A methionine on one of the target's helices lay at the center of the binding site, its flexible, nonpolar side chain met by two helices of a 71-residue minibinder. The target was carbon monoxide dehydrogenase from Entotheonella, possibly a single domain of it. All structures were computational predictions, and all outcomes were calculated at the modelled interface rather than measured.

Target sequence: MKVNGSHTLKAPIDKVWEFLMDPESISKVLPGCKSLEETQPDVFEGTLEIGIAAVKGSYSGSVQLLDKERPTSYRMIIDGTGKRGFVKGEASIDLKAQDEDTILSYDADTQVGGLIANVGQRMLSGAAKMIINQSLKKLDKELTSDTAE

Starting binder: SEEEVDRLVAIALGLVLYVAENPDEEIMKLLDKFFDAMEKAKGYTPEEIEELEKLLEEVLEAVKKLEEKKQ

Predicted structure:
């Protein structure tokens, strides 16, 4: 499964970078995030609860940051697992300053397996883009409403 | 509000998990319509949120019908 996109964030590039590197900050914008902590340098581990009421699932996962070039780029190794399947892969994140704003670009290539793969690539891509876009919209709001971390 | 959107996202993701175990063409088509509408909703205006809620209600109704057949 491949997803890519870009989003303009109304904040300076250094503030965007610091937000992305802070697990407490990221946990506020990631849908369903119950925990996220840096367990080793550049390794983040956490849990997500997806769904509500009778249709709930719990997922555990890790992200390892690689090739960090502050404040413009990094890569991620993604590994997530739950009762209904798994997600494994990598993503690249690029930040570009544009005046006082930041353009965030992402390119992810992941494998999805188990029962969740049965919904097909189109629906998996749609769900992934919804999570990413919602996270980026919340990130933009967090950065514009309070410029201090 | 952001809480309304967070709830819609949570419900939609749960429905993806549901349909993964309970495949159904009508539910999948309705979910695709919801994801298309979410992608188009740039500002989450009250009108956009209301449309998203209606689309999710259609999905939930289809799930209810499927569950009634299983019970």
């Amino acid at each position: 499964m491949k997803v890519n996109g870009s989003h303009t964030l109304k904040a300076p590039i250094d503030k965007v970078w610091e937000f992305l590197m802070d697990p407490e900050s990221i946990s506020k914008v990631l849908p369903g995030c119950k925990s996220l902590e840096e367990t080793q340098p550049d390794v983040f581990e956490g849990t997500l609860e997806i769904g509500i009421a009778a249709v709930k699932g719990s997922y555990s996962g890790s992200v390892q940051l690689l090739d960090k070039e502050r404040p413009t780029s990094y890569r991620m190794i993604i590994d997530g697992t739950g009762k209904r399947g798994f997600v494994k892969g990598e993503a690249s994140i690029d930040l570009k300053a544009q005046d006082e704003d930041t353009i965030l670009s992402y390119d992810a290539d992941t494998q999805v397996g188990g029962l969740i793969a049965n919904v097909g690539q189109r629906m998996l891509s749609g769900a992934a883009k919804m999570i990413i876009n919602q996270s980026l919209k919340k990130l933009d709001k967090e950065l514009t409403s309070d410029t201090a971390e | 509000s952001e809480e309304e959107v967070d709830r819609l996202v949570a419900i939609a993701l749960g429905l993806v998990l549901y349909v993964a175990e309970n495949p159904d063409e009508e539910i999948m088509k309705l979910l695709d319509k919801f994801f298309d509408a979410m992608e188009k909703a740039k500002g989450y205006t009250p009108e956009e949120i209301e449309e998203l809620e209606k689309l999710l209600e259609e999905v939930l109704e289809a799930v209810k019908k499927l569950e009634e057949k299983k019970q």

That methionine, Met130, belonged to a hydrophobic surface that included Ile50, Val119, Met123 and Ile131, bordered by the positively charged Arg84, Arg122, Lys129, Lys137, Lys138 and Lys141. Each candidate was made from and compared with the parent, the best design up to that point. All changes were in the binder.

The first candidate, Glu21Gln/Phe34Val, ranked lower than the starting design. In the first helix, Gln21 replaced a salt bridge to target Arg84 with a hydrogen bond and lost contact with target Leu115. In the second helix, the smaller Val34 gave up the phenylalanine's marginal contact with target Met130. Either loss could have been responsible.

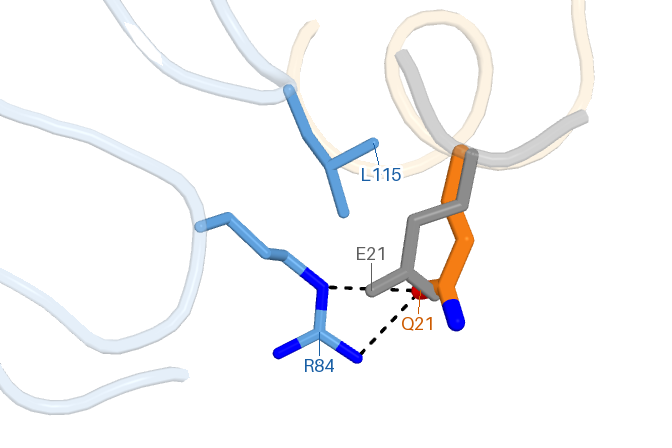
Glu21Gln beside target Arg84 and Leu115, with the old side chain in gray, the new one in orange and target residues in blue. Only one of the repeated predictions is pictured each time, with dashes for its possible hydrogen bonds; the text follows the consensus of the predictions, so the two can differ.

Leu15Ile/Lys42Gln scored level with the parent, which was retained. Neither isomer at position 15 in the first helix engaged the target consistently, and loop residue 42 only grazed target Lys137, whether charged or neutral.

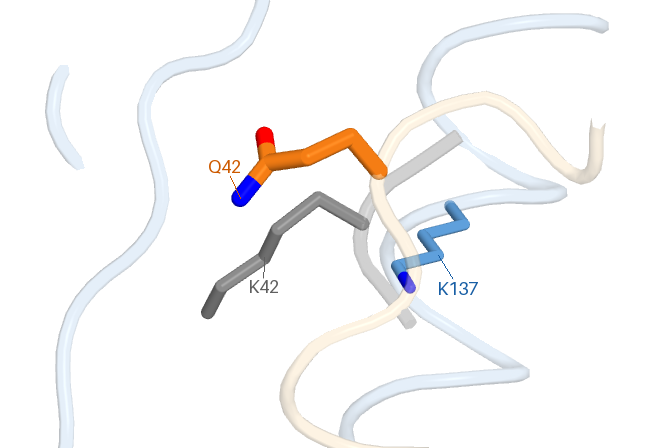
Lys42Gln near target Lys137.

Glu2Ser was favored by the calculation and became the parent. Near the start of the first helix, the glutamate had lain against target Lys141 and formed a salt bridge, whereas serine only brushed that lysine and target Gln134. Exposed salt bridges often contribute little because they compete with water, but the contacts did not explain why removing this one helped.

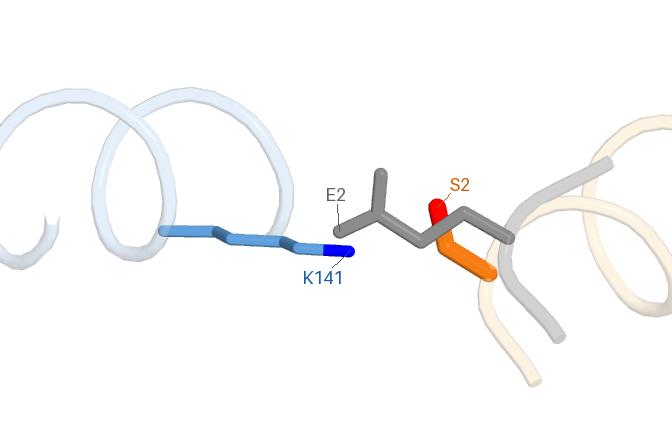
Glu2Ser near target Lys141.

Asp6Glu/Ile11Asp ranked worse and was discarded. Both changes lay in the first helix. The longer Glu6 kept the salt bridge to target Lys138 but lost a hydrogen bond to target Gln134, while Asp11 put a carboxylate against nonpolar target Ile52. The missing bond and the mismatched charge were both plausible costs.

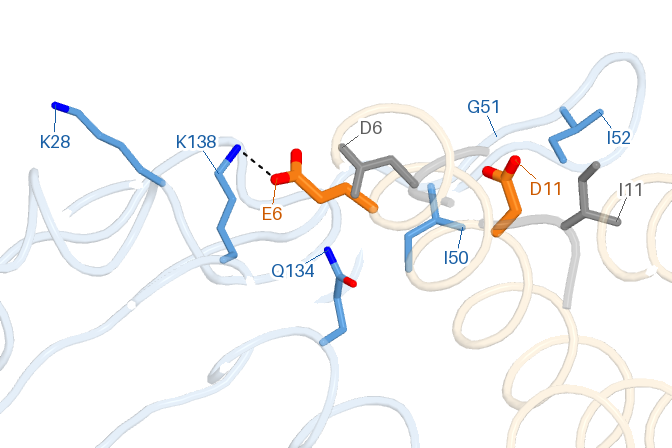
Asp6Glu/Ile11Asp with target Ile50, Gly51, Ile52, Gln134 and Lys138.

With Ile11Val/Asp36Gln, the ranking was essentially unchanged and the parent stood. Valine preserved a hydrophobic contact with target Ile52. In the second helix, Gln36 lost the salt bridge to target Arg122 and scarcely reached it, while binder Lys42 gained a backbone hydrogen bond to target Lys137. That salt bridge appeared dispensable, at least in this combination.

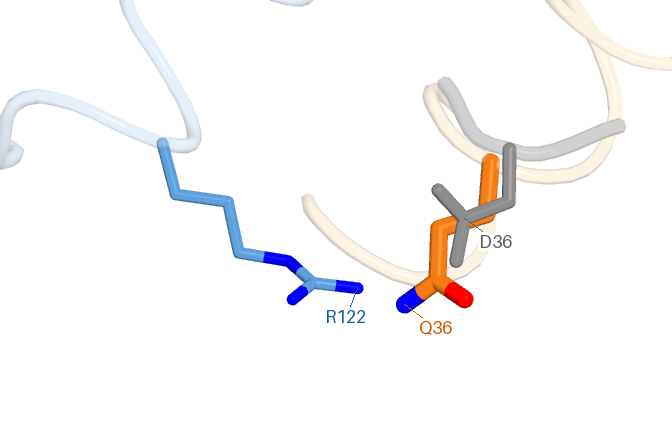
Asp36Gln near target Arg122.

Glu21Gln/Lys42Asp scored neither above nor below the parent and was set aside. Gln21 again traded the salt bridge to target Arg84 for a hydrogen bond, this time contacting target Leu115. Asp42 remained at the fringe of target Lys137 despite its complementary charge, although binder Ala41 gained a backbone hydrogen bond to that lysine. This tolerance of Gln21 cast suspicion on Phe34Val in the first candidate, though the parents and accompanying changes differed.

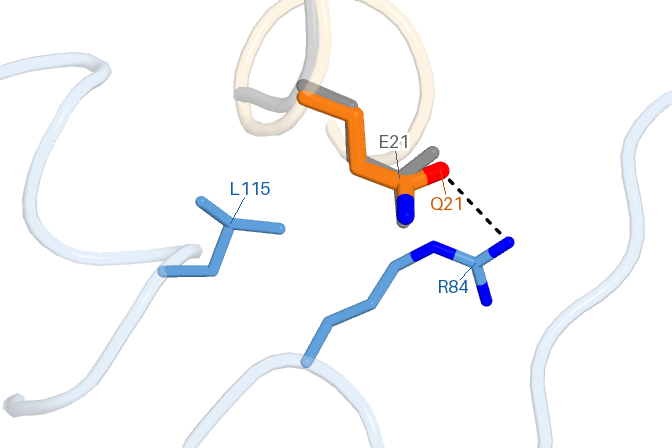
Glu21Gln with target Arg84 and Leu115.

Ala10Leu ranked alongside the parent and was not kept. The alanine, in the first helix, had only skimmed target Gly51 and Ile52. Leucine reached target Pro31 and Gly32, and its backbone hydrogen-bonded to that of Gly51. Binder Ser2, Asp6 and Arg7 also gained contacts, yet the more extensive interface brought no clear advantage.

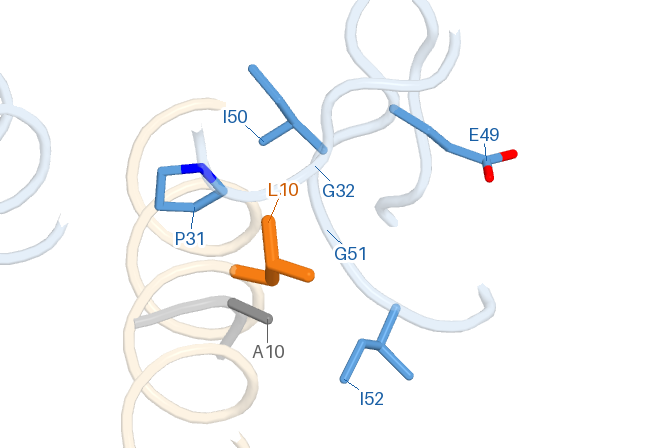
Ala10Leu among target Pro31, Gly32, Gly51 and Ile52.

The calculation disfavored Glu39Leu, and Glu39 was retained. This second-helix glutamate had formed a salt bridge with target Lys129. Leucine could rest against the lysine but could not pair with its charge, which may have mattered in this parent.

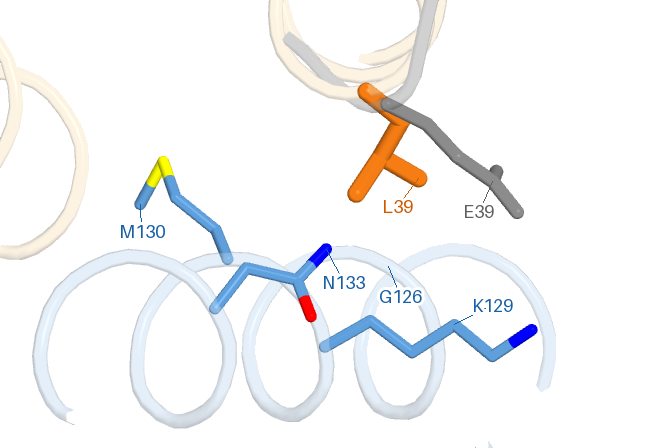
Glu39Leu beside target Lys129 and Met130.

Ser2Thr/Met28Leu made no appreciable difference to the ranking and was not adopted. Thr2 hydrogen-bonded to target Lys141, and binder Asp6 gained packing against target Lys138. In the second helix, the shorter, branched Leu28 kept the methionine's contact with target Val119 but lost target Met123. The gains and the loss may have cancelled, or each may have been minor.

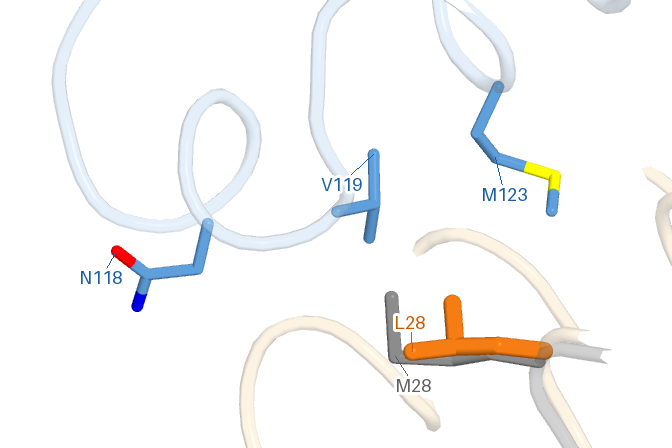
Met28Leu near target Val119 and Met123.

Gly14Ala/Glu50Lys also scored on a par with the parent, which remained in place. The added methyl group in the first helix turned a glancing contact with target Gly51 into a closer one, while the charge reversal in the third helix lay away from the interface. Binder Leu17 gained contact with target Lys56 and binder Ala20 a backbone hydrogen bond to target Asn118, but binder Tyr18 lost target Val55.

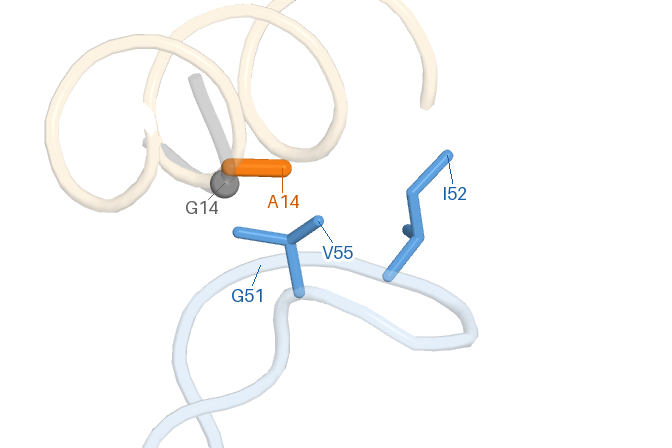
Gly14Ala with target Gly51, Ile52 and Val55.

Ala10Arg/Asp32Gln scored above the parent and replaced it. Like leucine earlier, Arg10 reached target Pro31 and Gly32 and made the backbone hydrogen bond with target Gly51. In the second helix, Gln32 stayed against target Arg122 but exchanged its salt bridge for a hydrogen bond to the backbone of target Met123. Elsewhere, binder Val9 gained contact with Pro31, binder Lys42 formed a backbone hydrogen bond to target Lys137, and binder Val19 lost target Val119. Similar contacts at position 10 had not sufficed before, which hinted at a role for Gln32, but neither change was tested alone.

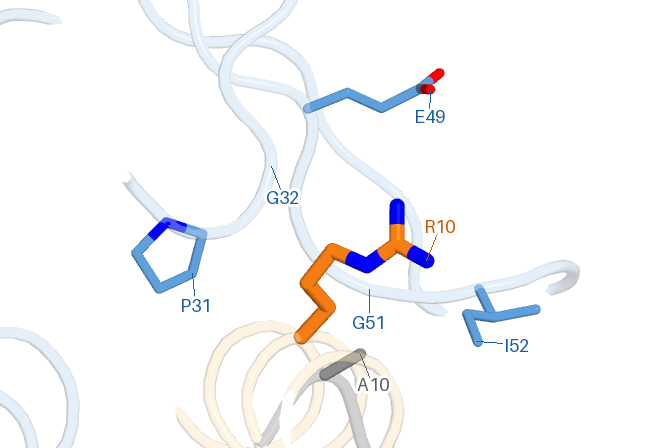
Ala10Arg with target Pro31, Gly32 and Gly51.

Leu17Gly/Glu21Trp ranked below the new parent and was dropped. Binder Leu17 had nestled against target Ile50, Tyr59 and Arg84, whereas glycine offered only a backbone hydrogen bond to Arg84. Trp21 lay against Arg84 and target Leu115 without the salt bridge. Removing a hydrophobic side chain and placing flexible glycine within a helix was a likely cost, although the bulky tryptophan could also have contributed.

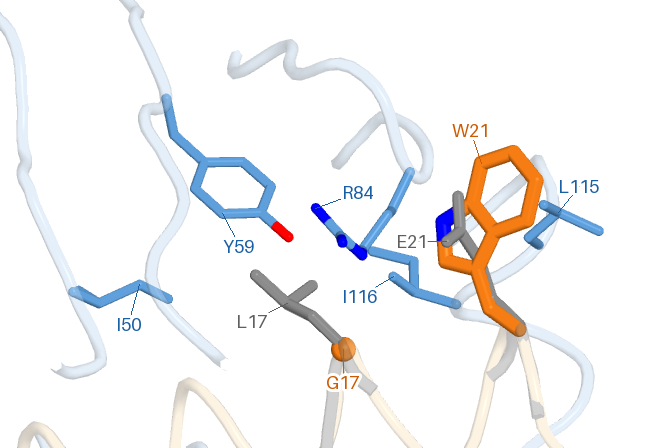
Leu17Gly/Glu21Trp with target Ile50, Tyr59, Arg84 and Leu115.

Arg10Leu/Met38Phe ranked higher and was carried forward. Leu10 kept the arginine's contacts and added target Ile50. In the second helix, Phe38 took over the methionine's contact with target Met130, offering an aromatic ring of the kind that often pairs well with methionine sulfur. Binder Val19 regained target Val119, and binder Tyr44 settled against target Gln134. Better hydrophobic packing was a reasonable explanation, but it could not be assigned to either change.

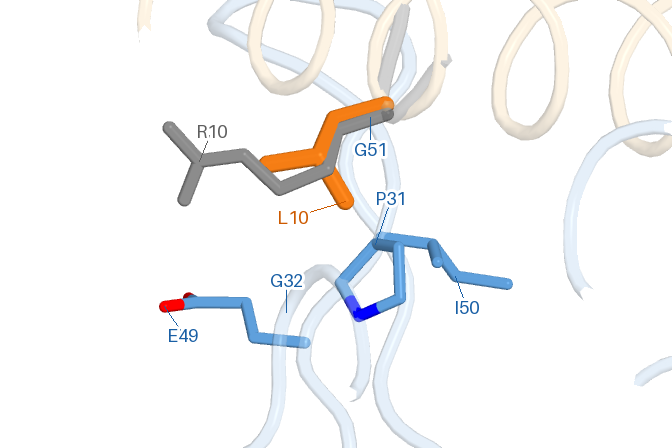
Arg10Leu with target Pro31, Gly32, Ile50 and Gly51.

Leu13Phe was disfavored, so the leucine stayed. At the center of the first helix, it had fitted among target Ile50, Met130 and Ile131. Phenylalanine kept the isoleucines but contacted target Ala127 instead of Met130. The contacts just gained by binder Val19 and Tyr44 disappeared, while binder Val16 and Gln32 picked up target Ile116 and Met123, respectively. The rearrangement suggested that the ring fitted this space less well.

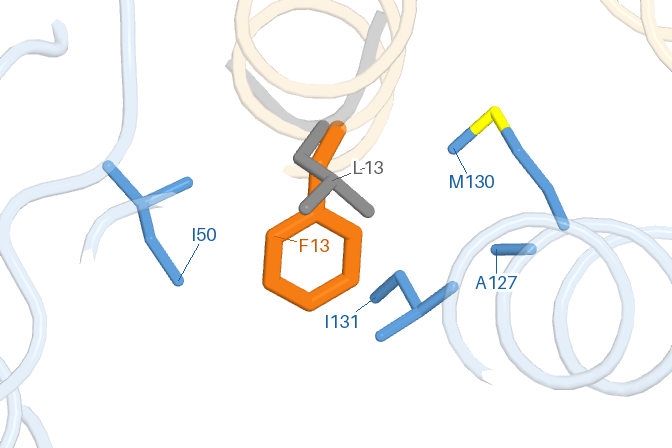
Leu13Phe among target Ile50, Ala127, Met130 and Ile131.

Phe35Ile/Gly43Asp left the ranking much as it was and was not retained. In the second helix, Ile35 kept target Gly126 and Met130 but lost target Met123 and Ala127, while Asp43 brought the loop only marginally toward target Lys137. Binder Leu13 and Gln32 took up contact with Ala127 and Met123, perhaps compensating, although binder Val9, Val19 and Met28 each lost packing.

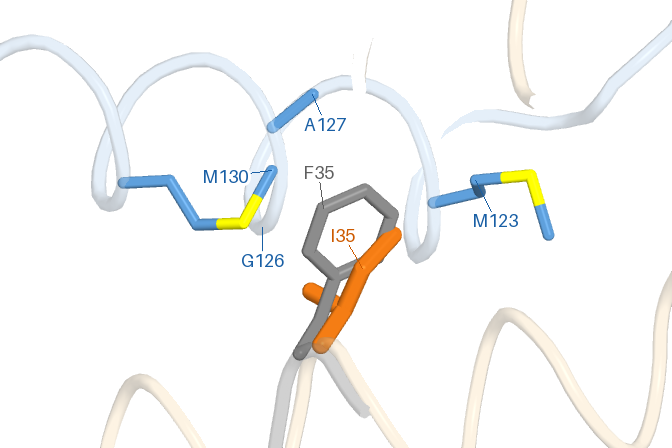
Phe35Ile with target Met123, Gly126, Ala127 and Met130.

Leu10Asn scored about the same as the parent, which kept its leucine. Asparagine gave up target Pro31, Gly32 and Ile50, but it preserved the backbone pairing with target Gly51, lay against that residue and added another hydrogen bond to its backbone. Polar bonding could apparently substitute for nonpolar packing at this position.

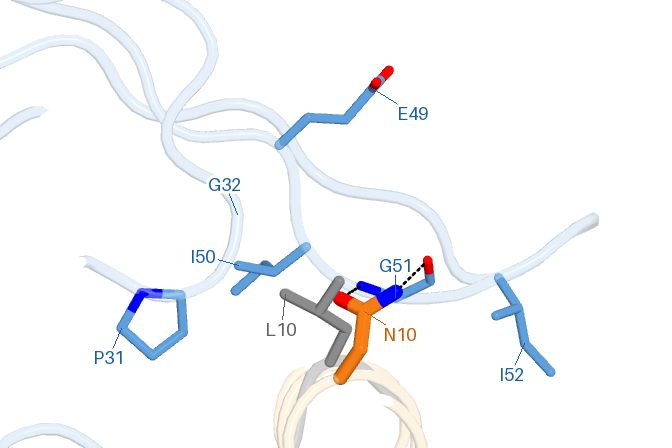
Leu10Asn with target Pro31, Gly32, Ile50 and Gly51.

Glu39Leu, made on the current parent, ranked level with it and was not adopted. The salt bridge to target Lys129 again gave way to nonpolar contact, and binder Tyr44 lost its hydrogen bond and packing with target Gln134. The contacts did not explain why the earlier penalty was absent, and the value of this salt bridge seemed to depend on the surrounding design.

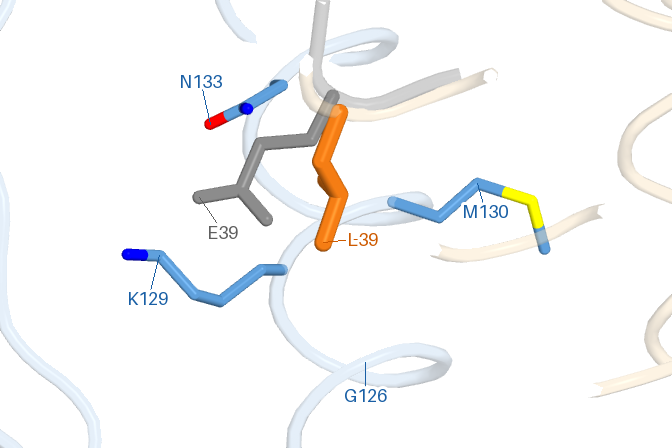
Glu39Leu near target Gly126, Lys129 and Met130.

The best design was the one produced by Arg10Leu/Met38Phe, which differed from the start by Glu2Ser/Ala10Leu/Asp32Gln/Met38Phe. It ranked far better than the starting design, and its interface was predicted with confidence.

Final binder: SSEEVDRLVLIALGLVLYVAENPDEEIMKLLQKFFDAFEKAKGYTPEEIEELEKLLEEVLEAVKKLEEKKQ

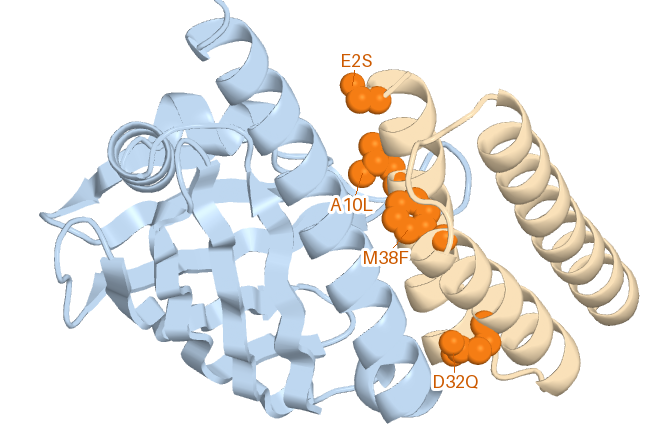
The whole final complex, with the target in pale blue, the binder in pale orange and the side chains that differ from the start as orange spheres.

Overall, the predictions favored a hydrophobic core around target Met130, formed by binder Val9, Ala12, Leu13, Phe34, Phe35 and Phe38 and extended by Leu17 against target Ile50 and Tyr59. Leucine was preferred to phenylalanine at position 13, whereas position 35 accepted isoleucine in a paired change. Position 11 appeared to suit a branched nonpolar residue facing target Ile52. Position 10 was permissive, with leucine, arginine and asparagine all supporting backbone pairing with target Gly51.

At the rim, the predictions did not reward every opposite charge. Serine was favored over glutamate at binder position 2, and a neutral glutamine at 32 was part of an improvement. Binder Asp6, which engaged target Gln134 and Lys138, and Glu39, facing target Lys129, seemed worth keeping, while the salt bridges from positions 21 and 36 appeared replaceable. Beyond an aromatic ring at 13, the calculations cautioned against a carboxylate at 11, glycine at 17 and a smaller side chain at 34, although these last three were each seen only alongside another change.